Antibody variants against hydrophobin 5

The surface this antibody covers on hydrophobin 5, from the oyster mushroom Pleurotus ostreatus, is largely helical and mixes nonpolar side chains with aspartates, lysines and a glutamine. All structures and outcomes here come from computation, with no binding measured.

Target sequence: TPTIVARTGGSGSSCPTTDIKCCSHVGTFSEVQGYIDDDTKVKLIPALLGLLGATIDVVLGVVLGVTCSSISVGSSCSATTVCCENVVFNGLINVGCTAIDIL

Starting antibody variable domains: VH: EVQLVQSGAEVKKPGASVKVSCKASGYNVSESYMHWVRQAPGQGLEWIGYILQRIDMIYYARKFQGRVTMTADTSTSTVYMELSSLRSEDTAVYYCARSDLLSPGIFDYWGQGTLVTVSS VL: DVQVTQSPSSLSASVGDRVTITCRSSQSLLDDDGENDLSWYLHKPGKAPQLLIYEASTRASGVPDRFSGSGSGTDFTLTISSLQPEDFATYYCQQDYSYPLTFGQGTKVEIK

Predicted structure:
Amino acid sequence: TPTIVARTGGSGSSCPTTDIKCCSHVGTFSEVQGYIDDDTKVKLIPALLGLLGATIDVVLGVVLGVTCSSISVGSSCSATTVCCENVVFNGLINVGCTAIDIL
Amino acid sequence: EVQLVQSGAEVKKPGASVKVSCKASGYNVSESYMHWVRQAPGQGLEWIGYILQRIDMIYYARKFQGRVTMTADTSTSTVYMELSSLRSEDTAVYYCARSDLLSPGIFDYWGQGTLVTVSS
Amino acid sequence: DVQVTQSPSSLSASVGDRVTITCRSSQSLLDDDGENDLSWYLHKPGKAPQLLIYEASTRASGVPDRFSGSGSGTDFTLTISSLQPEDFATYYCQQDYSYPLTFGQGTKVEIK
Repeated sequence: TPTIVARTGGSGSSCPTTDIKCCSHVGTFSEVQGYIDDDTKVKLIPALLGLLGATIDVVLGVVLGVTCSSISVGSSCSATTVCCENVVFNGLINVGCTAIDIL
Repeated sequence: EVQLVQSGAEVKKPGASVKVSCKASGYNVSESYMHWVRQAPGQGLEWIGYILQRIDMIYYARKFQGRVTMTADTSTSTVYMELSSLRSEDTAVYYCARSDLLSPGIFDYWGQGTLVTVSS
Repeated sequence: DVQVTQSPSSLSASVGDRVTITCRSSQSLLDDDGENDLSWYLHKPGKAPQLLIYEASTRASGVPDRFSGSGSGTDFTLTISSLQPEDFATYYCQQDYSYPLTFGQGTKVEIK
């Protein structure tokens, strides 16, 4: 099973190929909230608090991926390629995302 | 002890605006939802919308979209609801109500209500 | 939008009576966490509304044991096991399954 190494300065974490996403919108809650429907948005706050076990400050700092699709080998992503640590709402919202370059 | 204290009654003419305040104590107003709910004479309760000030997350029910503005001033622990282009059917008691982040749709504390009367 | 409808619209009862109010939703209120997103409030003229029951069956802090909630999905019931003089009020159900949040039309409980 290939593991893709993402890379800032050559010191990367591996990202399983099944966890690589192409996301139209990547950012903190405040940066991406306009792309999340209102029902999901209000439910996202308690979901993130529960998932992260944390204060609202930590929740507000987490990087989210919205409007994402899976990338297979050989596909291109015209948006942002990320590796995300978690999902909520059956994959609708990706959580703990880091921009990566696929080698 | 959580308390919500609202501004006093208002009498307005059609076409004017009203701004109702809700002063919160006993918790951090910026980190909870503040909802507004109204009751017209002889009618039930009607939800208007909410604000979560910390992240500028605001939602207005479609009926009020374009006429309502909700704001918060954390230095005074006060949330405001402004309703513009008032009509006689906007005559109602307006309540603020709080919910916490884990239960955003459950109103655990309410203000005493503010009567807004719209008449010629 | 999710609608909730109460029955009856009003009732008269005596102190000590068992009172039952129903709330029916246009769609299921059972959320992904297995909770029913329905609350009950008590409202007296000139007073703020008061939360009685949330998540269909959980009593809010300070609410007497005579108040109980039951039901799941689309059909919910508020029961007052032995009506007291202070229970003369209008009762509202409210859903928080989806936005906009909506209230039932209310049930006025009058004491004979």

Numbering runs sequentially along each chain rather than following an antibody scheme. Each variant is made from, and compared with, the baseline, meaning the best design so far.

1. How does light-chain Tyr97 to Glu affect recognition of the target? Prediction: Recognition looks essentially the same. This CDR-L3 residue keeps its backbone hydrogen bond to target Lys43, and glutamate adds a salt bridge to that lysine. The attraction may only repay the cost of drawing two charges away from water. The baseline keeps tyrosine.

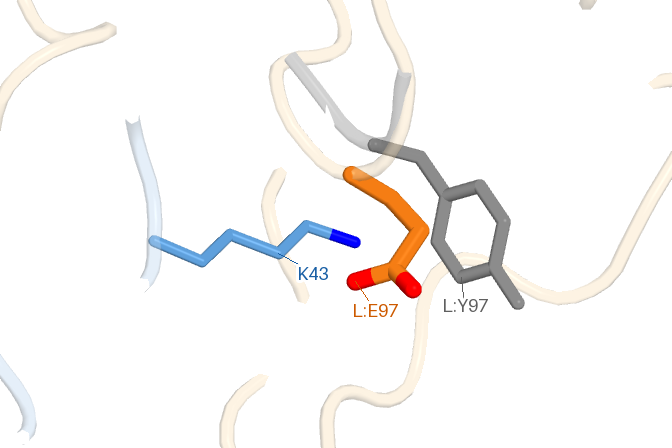
Light-chain Tyr97 to Glu beside target Lys43, with the old side chain gray, the new one orange and target residues blue. Here and below, any dashes link polar atoms that lie close in one sampled model; the discussion ignores those that don't recur across predictions.

2. Does light-chain Tyr99 to Leu sacrifice binding strength? Prediction: No, computed strength improves. In CDR-L3, tyrosine touches target Val42 and makes a backbone hydrogen bond to target Asp39. Leucine keeps both and also settles against target Asp38 and Asp39, suggesting that a compact, branched side chain fits this spot better than a ring. Leucine enters the baseline.

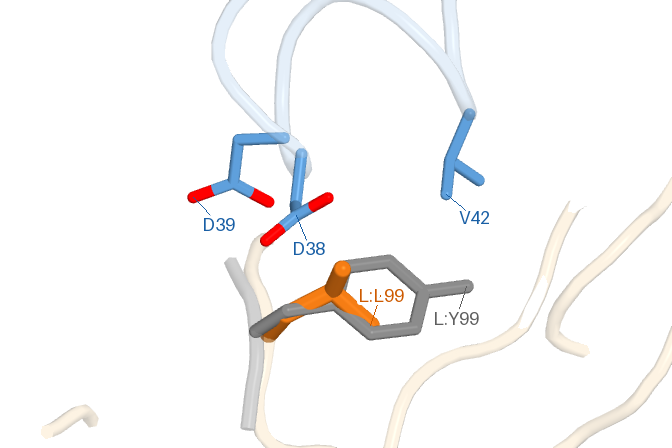
Light-chain Tyr99 to Leu, with target Asp38, Asp39 and Val42.

3. What happens to affinity with heavy-chain Leu101 to Trp and light-chain Leu99 to His? Prediction: Modelled affinity holds steady. In CDR-H3, tryptophan stays against target Ile45 and Ile56 but trades Leu49 for Leu60. Histidine exchanges packing against target Asp39 for an added hydrogen bond to it. Heavy-chain Glu31 and Tyr50 lose their contacts, so gains and losses may cancel. Neither substitution is kept.

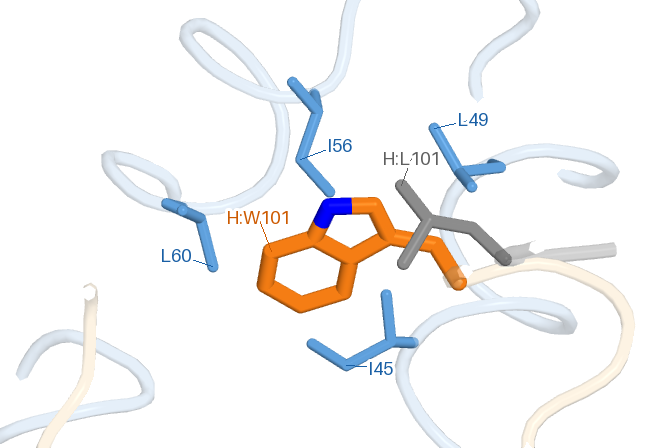
Heavy-chain Leu101 to Trp, with target Ile45, Leu49, Ile56 and Leu60.

4. Would heavy-chain Met57 to Tyr with heavy-chain Tyr59 to Lys hurt the antibody's grip? Prediction: Yes, binding is expected to weaken greatly. In the baseline's CDR-H2, methionine lies against target Phe29 and Lys41, and tyrosine against target Asp38. The variant cannot be placed reliably, so its contacts are unknown. A rigid ring may not fit where flexible methionine does, but neither substitution can be blamed alone. Both are dropped.

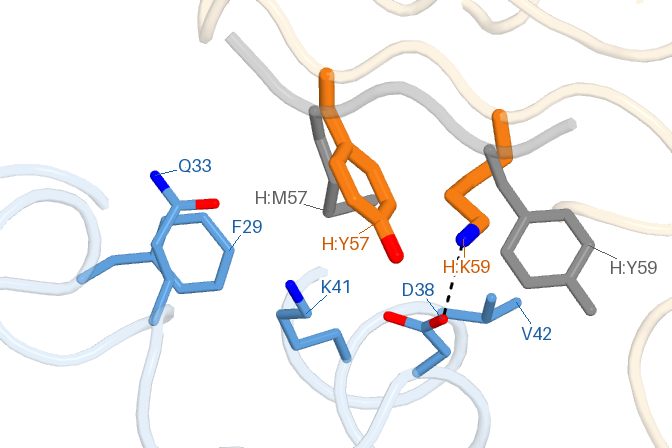
Heavy-chain Met57 to Tyr and Tyr59 to Lys, with target Phe29, Gln33, Asp38, Lys41 and Val42.

5. Does light-chain Tyr97 to Asn give a stronger binder, a weaker binder or no change? Prediction: No change. Asparagine preserves the backbone hydrogen bond to target Lys43, as glutamate does, which suggests that the side chain matters little here. The baseline stands.

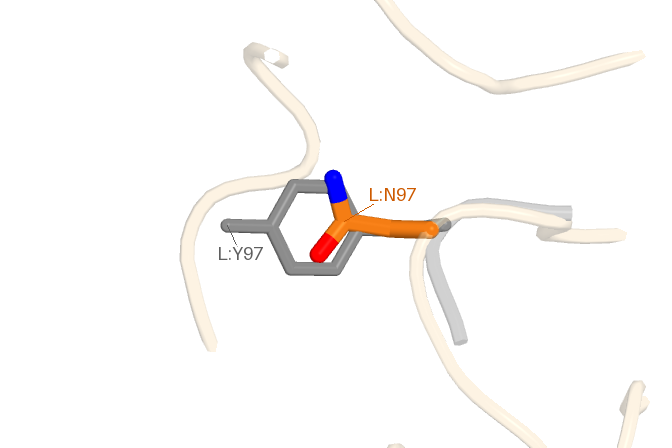
Close-up of light-chain Tyr97 to Asn.

6. Which binds more tightly, the heavy-chain Leu102 to Ile variant or the baseline? Prediction: Neither; they look equivalent. This CDR-H3 leucine touches target Pro46 and Leu49, while isoleucine reaches only Leu49. An equally sized nonpolar side chain appears to serve about as well. Leucine stays.

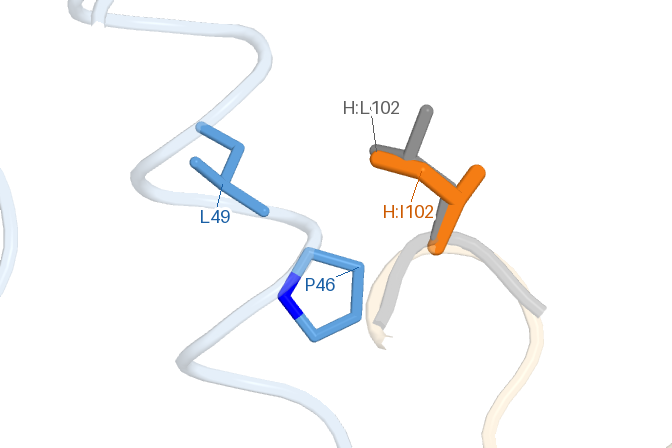
Heavy-chain Leu102 to Ile, with target Pro46 and Leu49.

7. What does heavy-chain Arg54 to Leu do to recognition? Prediction: Recognition is about the same. The CDR-H2 arginine forms a salt bridge with target Asp57 and rests against Leu60. Leucine gives up the bridge and touches target Ile56 as well as Leu60, while heavy-chain Ile55 loses target Ile45. Either the bridge is worth little or the new nonpolar contact compensates. Arginine stays.

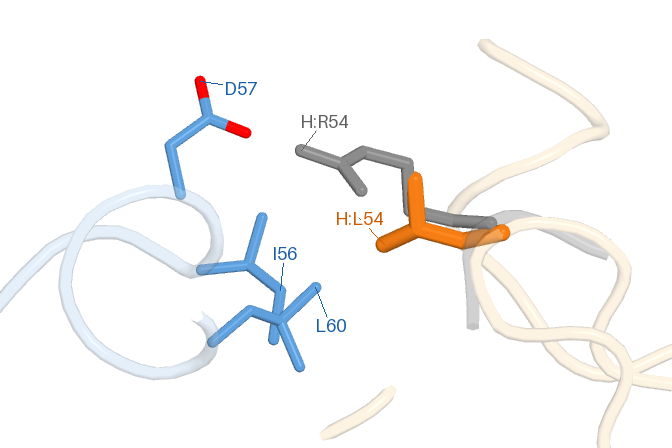
Heavy-chain Arg54 to Leu, with target Ile56, Asp57 and Leu60.

8. Does heavy-chain Arg54 to Lys cost binding strength? Prediction: No, computed strength is preserved. Lysine reproduces both the salt bridge with target Asp57 and the contact with target Leu60, as might be expected of another long, flexible, positively charged side chain. The baseline is unchanged.

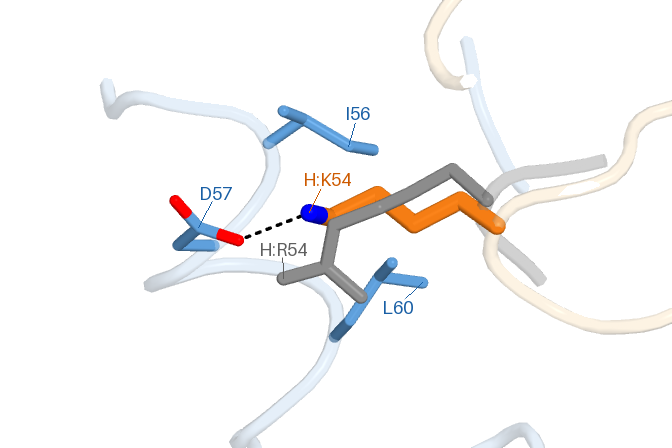
Heavy-chain Arg54 to Lys, with target Ile56, Asp57 and Leu60.

9. How does affinity respond to heavy-chain Tyr33 to Phe plus heavy-chain Tyr59 to Thr? Prediction: Modelled affinity rises. The CDR-H1 tyrosine only grazes target Val42 and Ile45, whereas phenylalanine sits firmly against both. Threonine maintains the contact with target Asp38. Removing the ring's hydroxyl plausibly suits the nonpolar surface, though the two effects cannot be separated. Both substitutions join the baseline.

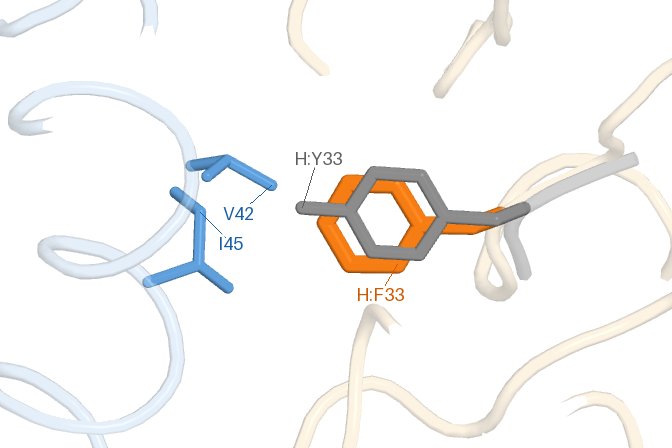
Heavy-chain Tyr33 to Phe, with target Val42 and Ile45.

10. Would heavy-chain Asp56 to Tyr loosen the antibody's hold? Prediction: No, binding should hold steady. Either residue at this CDR-H2 position makes a backbone hydrogen bond to target Gln33. The ring finds no further contact, which probably explains why so different a side chain changes so little. Aspartate is retained.

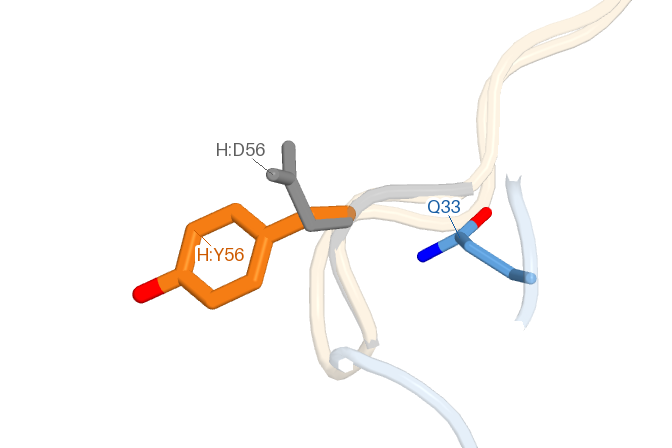
Heavy-chain Asp56 to Tyr, with target Gln33.

11. Where does heavy-chain Pro104 to Gln with light-chain Leu99 to Phe belong: stronger, weaker or unchanged? Prediction: A far weaker binder. In the baseline, the CDR-H3 proline meets target Val42 and Pro46, and the leucine meets target Asp38, Asp39 and Val42. No trustworthy bound arrangement emerges for the variant. A loosened loop or a crowding ring could be responsible, but there are no contacts to show which. Neither is carried forward.

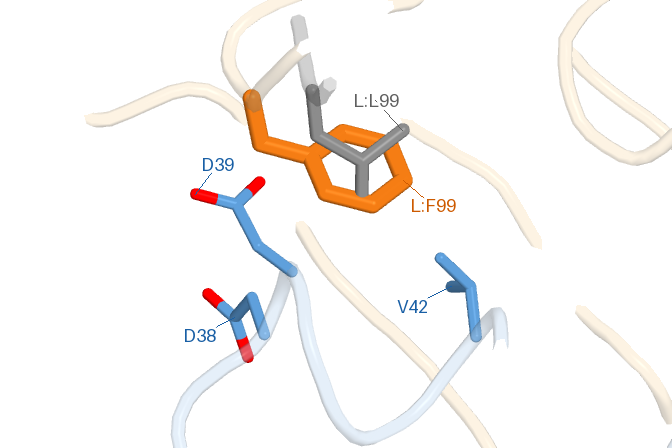
Light-chain Leu99 to Phe, with target Asp38, Asp39 and Val42.

12. Which binds more tightly, the baseline or a variant with heavy-chain Leu102 to Thr and light-chain Leu99 to Tyr? Prediction: The baseline does. The smaller, polar threonine merely brushes target Pro46 and Leu49. Tyrosine gives up leucine's packing against target Asp38 and Asp39, and heavy-chain Phe33 loses target Ile45. Variant 2 suggests that tyrosine bears some of the cost, while threonine's share is uncertain. Both are set aside.

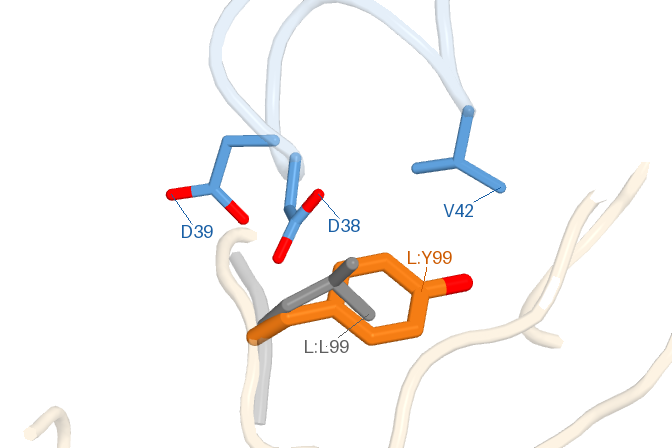
Light-chain Leu99 to Tyr, with target Asp38, Asp39 and Val42.

13. How is recognition affected by heavy-chain Phe33 to Val together with heavy-chain Leu102 to Ile? Prediction: Recognition suffers badly. Valine loses the ring's contacts with target Val42 and Ile45, and heavy-chain Met57 loses the same partners. Isoleucine still meets target Pro46 and Leu49 and is tolerated alone in variant 6, so valine's short reach is the likelier cause. The baseline stands.

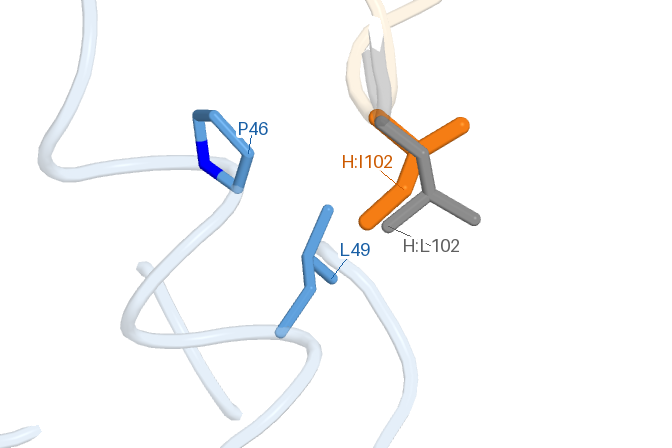
Heavy-chain Leu102 to Ile, with target Pro46 and Leu49.

14. Is binding strength sacrificed by heavy-chain Ser103 to Arg? Prediction: No, modelled strength is preserved. Neither residue at this CDR-H3 position engages the target consistently. Neighbouring heavy-chain Leu102 slips off target Pro46, at no evident cost. Serine stays.

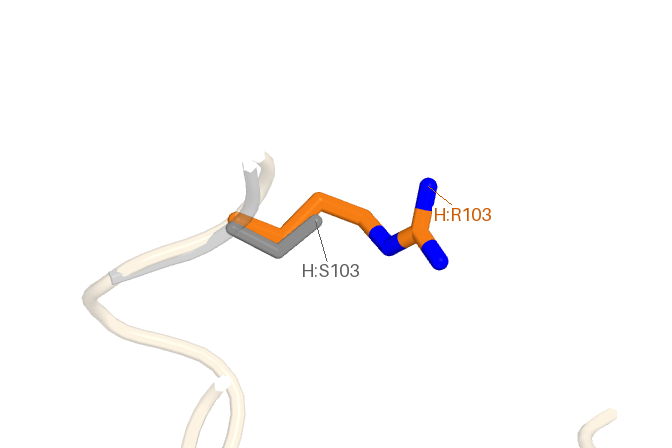
Close-up of heavy-chain Ser103 to Arg.

15. What happens to affinity when heavy-chain Arg54 to Phe is introduced? Prediction: Computed affinity falls. Phenylalanine keeps the contacts with target Ile56 and Leu60 but cannot pair with Asp57. Leucine loses that salt bridge without penalty in variant 7, so the bulky ring may instead be disturbing the loop. Consistent with this, heavy-chain Asp56 loses its backbone hydrogen bond to target Gln33, and heavy-chain Met57 loses target Val42. Arginine is kept.

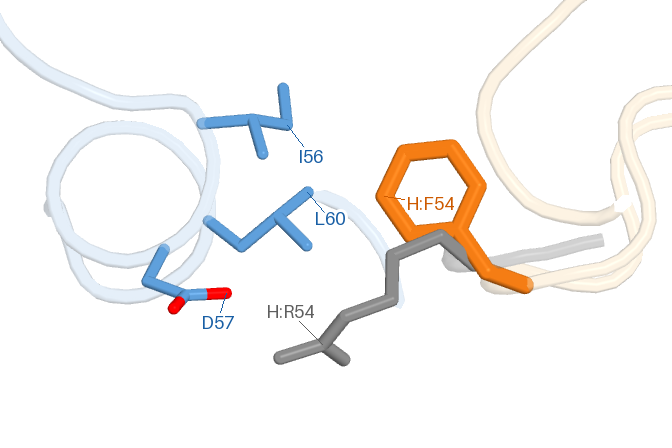
Heavy-chain Arg54 to Phe, with target Ile56, Asp57 and Leu60.

16. Would heavy-chain Pro104 to Asn with light-chain Leu99 to Ile hurt the grip? Prediction: Yes, binding is expected to weaken. Asparagine touches target Val42 and hydrogen-bonds to its backbone but loses Pro46, while isoleucine loses packing against target Asp39. Heavy-chain Phe33 shifts from target Val42 to Pro46, and heavy-chain Ile55 leaves target Ile45. Light-chain Asp96 gains a salt bridge and a backbone hydrogen bond with target Lys43, yet the new polar links apparently cannot repay the disturbed packing. Neither substitution is adopted.

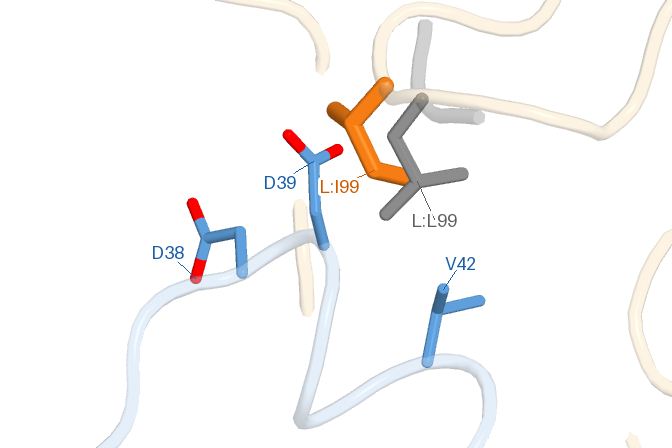
Light-chain Leu99 to Ile, with target Asp38, Asp39 and Val42.

17. Should heavy-chain Ile55 to Phe be classed as stronger, weaker or unchanged? Prediction: A stronger binder. This CDR-H2 isoleucine lies among target Phe29, Ile45, Ile56 and Leu60. Phenylalanine keeps them all, reaches target Val59 and makes a backbone hydrogen bond to target Gln33 as heavy-chain Asp56 loses its own. Heavy-chain Glu31 also no longer sits near the like charge of target Asp57. Fuller coverage of the nonpolar patch probably outweighs heavy-chain Phe33 losing target Ile45. The variant becomes the baseline.

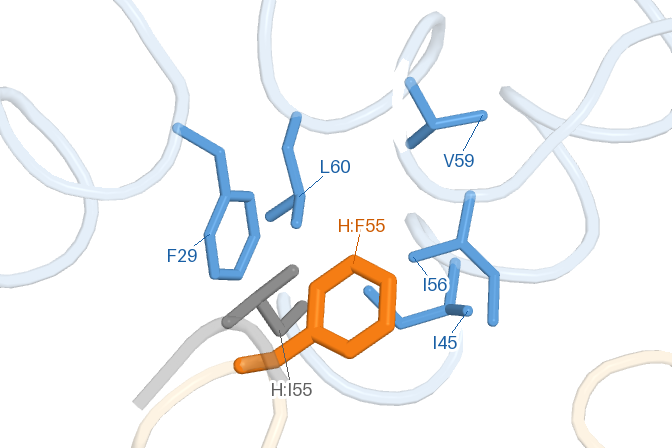
Heavy-chain Ile55 to Phe, with target Phe29, Ile45, Ile56, Val59 and Leu60.

18. Which holds the target more tightly, the heavy-chain Leu101 to Val variant or the baseline? Prediction: Neither; they look equivalent. The shorter valine retains target Ile45 and Leu49 but not Ile56. That loss may be cheap because heavy-chain Glu31, Arg54 and Phe55 also cover this residue. Leucine remains.

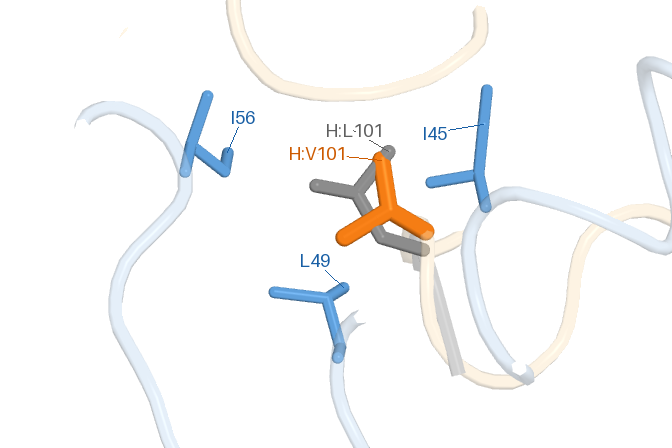
Heavy-chain Leu101 to Val, with target Ile45, Leu49 and Ile56.

The best design overall is variant 17, which carries heavy-chain Tyr33 to Phe, Ile55 to Phe and Tyr59 to Thr, plus light-chain Tyr99 to Leu. It is predicted to be far better than the starting antibody, and its interface is modelled with confidence.

Final sequence: VH: EVQLVQSGAEVKKPGASVKVSCKASGYNVSESFMHWVRQAPGQGLEWIGYILQRFDMITYARKFQGRVTMTADTSTSTVYMELSSLRSEDTAVYYCARSDLLSPGIFDYWGQGTLVTVSS VL: DVQVTQSPSSLSASVGDRVTITCRSSQSLLDDDGENDLSWYLHKPGKAPQLLIYEASTRASGVPDRFSGSGSGTDFTLTISSLQPEDFATYYCQQDYSLPLTFGQGTKVEIK

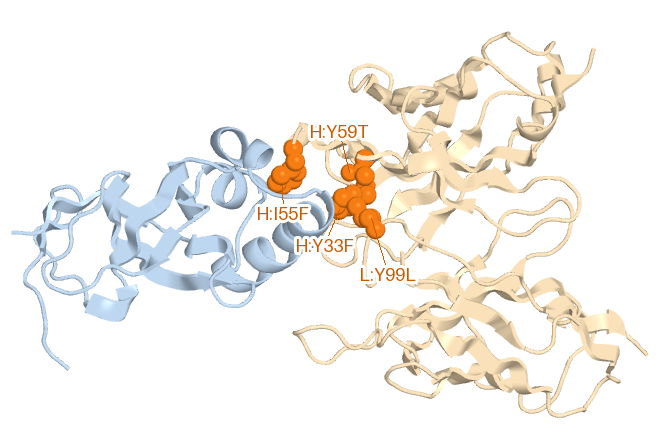
The whole final complex, with the target pale blue, the antibody pale orange and side chains that differ from the start as orange spheres.

Against this target, the predictions favor close nonpolar coverage of its Phe29, Val42, Ile45, Pro46, Leu49, Ile56, Val59 and Leu60. They prefer phenylalanine at heavy-chain 55, leucine at light-chain 99, and phenylalanine at heavy-chain 33 paired with threonine at heavy-chain 59. Heavy-chain 101 and 102 suit hydrophobic side chains, with some freedom of shape. Heavy-chain Met57 and Pro104 are best retained, although the evidence comes only from paired substitutions.

Heavy-chain 54 accepts arginine, lysine or leucine, and heavy-chain 56 and 103 and light-chain 97 tolerate quite different side chains without gain. The predictions argue against phenylalanine at heavy-chain 54, tyrosine at light-chain 99 and probably a short side chain at heavy-chain 33, with a more tentative warning about a polar one at heavy-chain 102. Overall, they favor a snug fit to the target's nonpolar helical surface over extra salt bridges.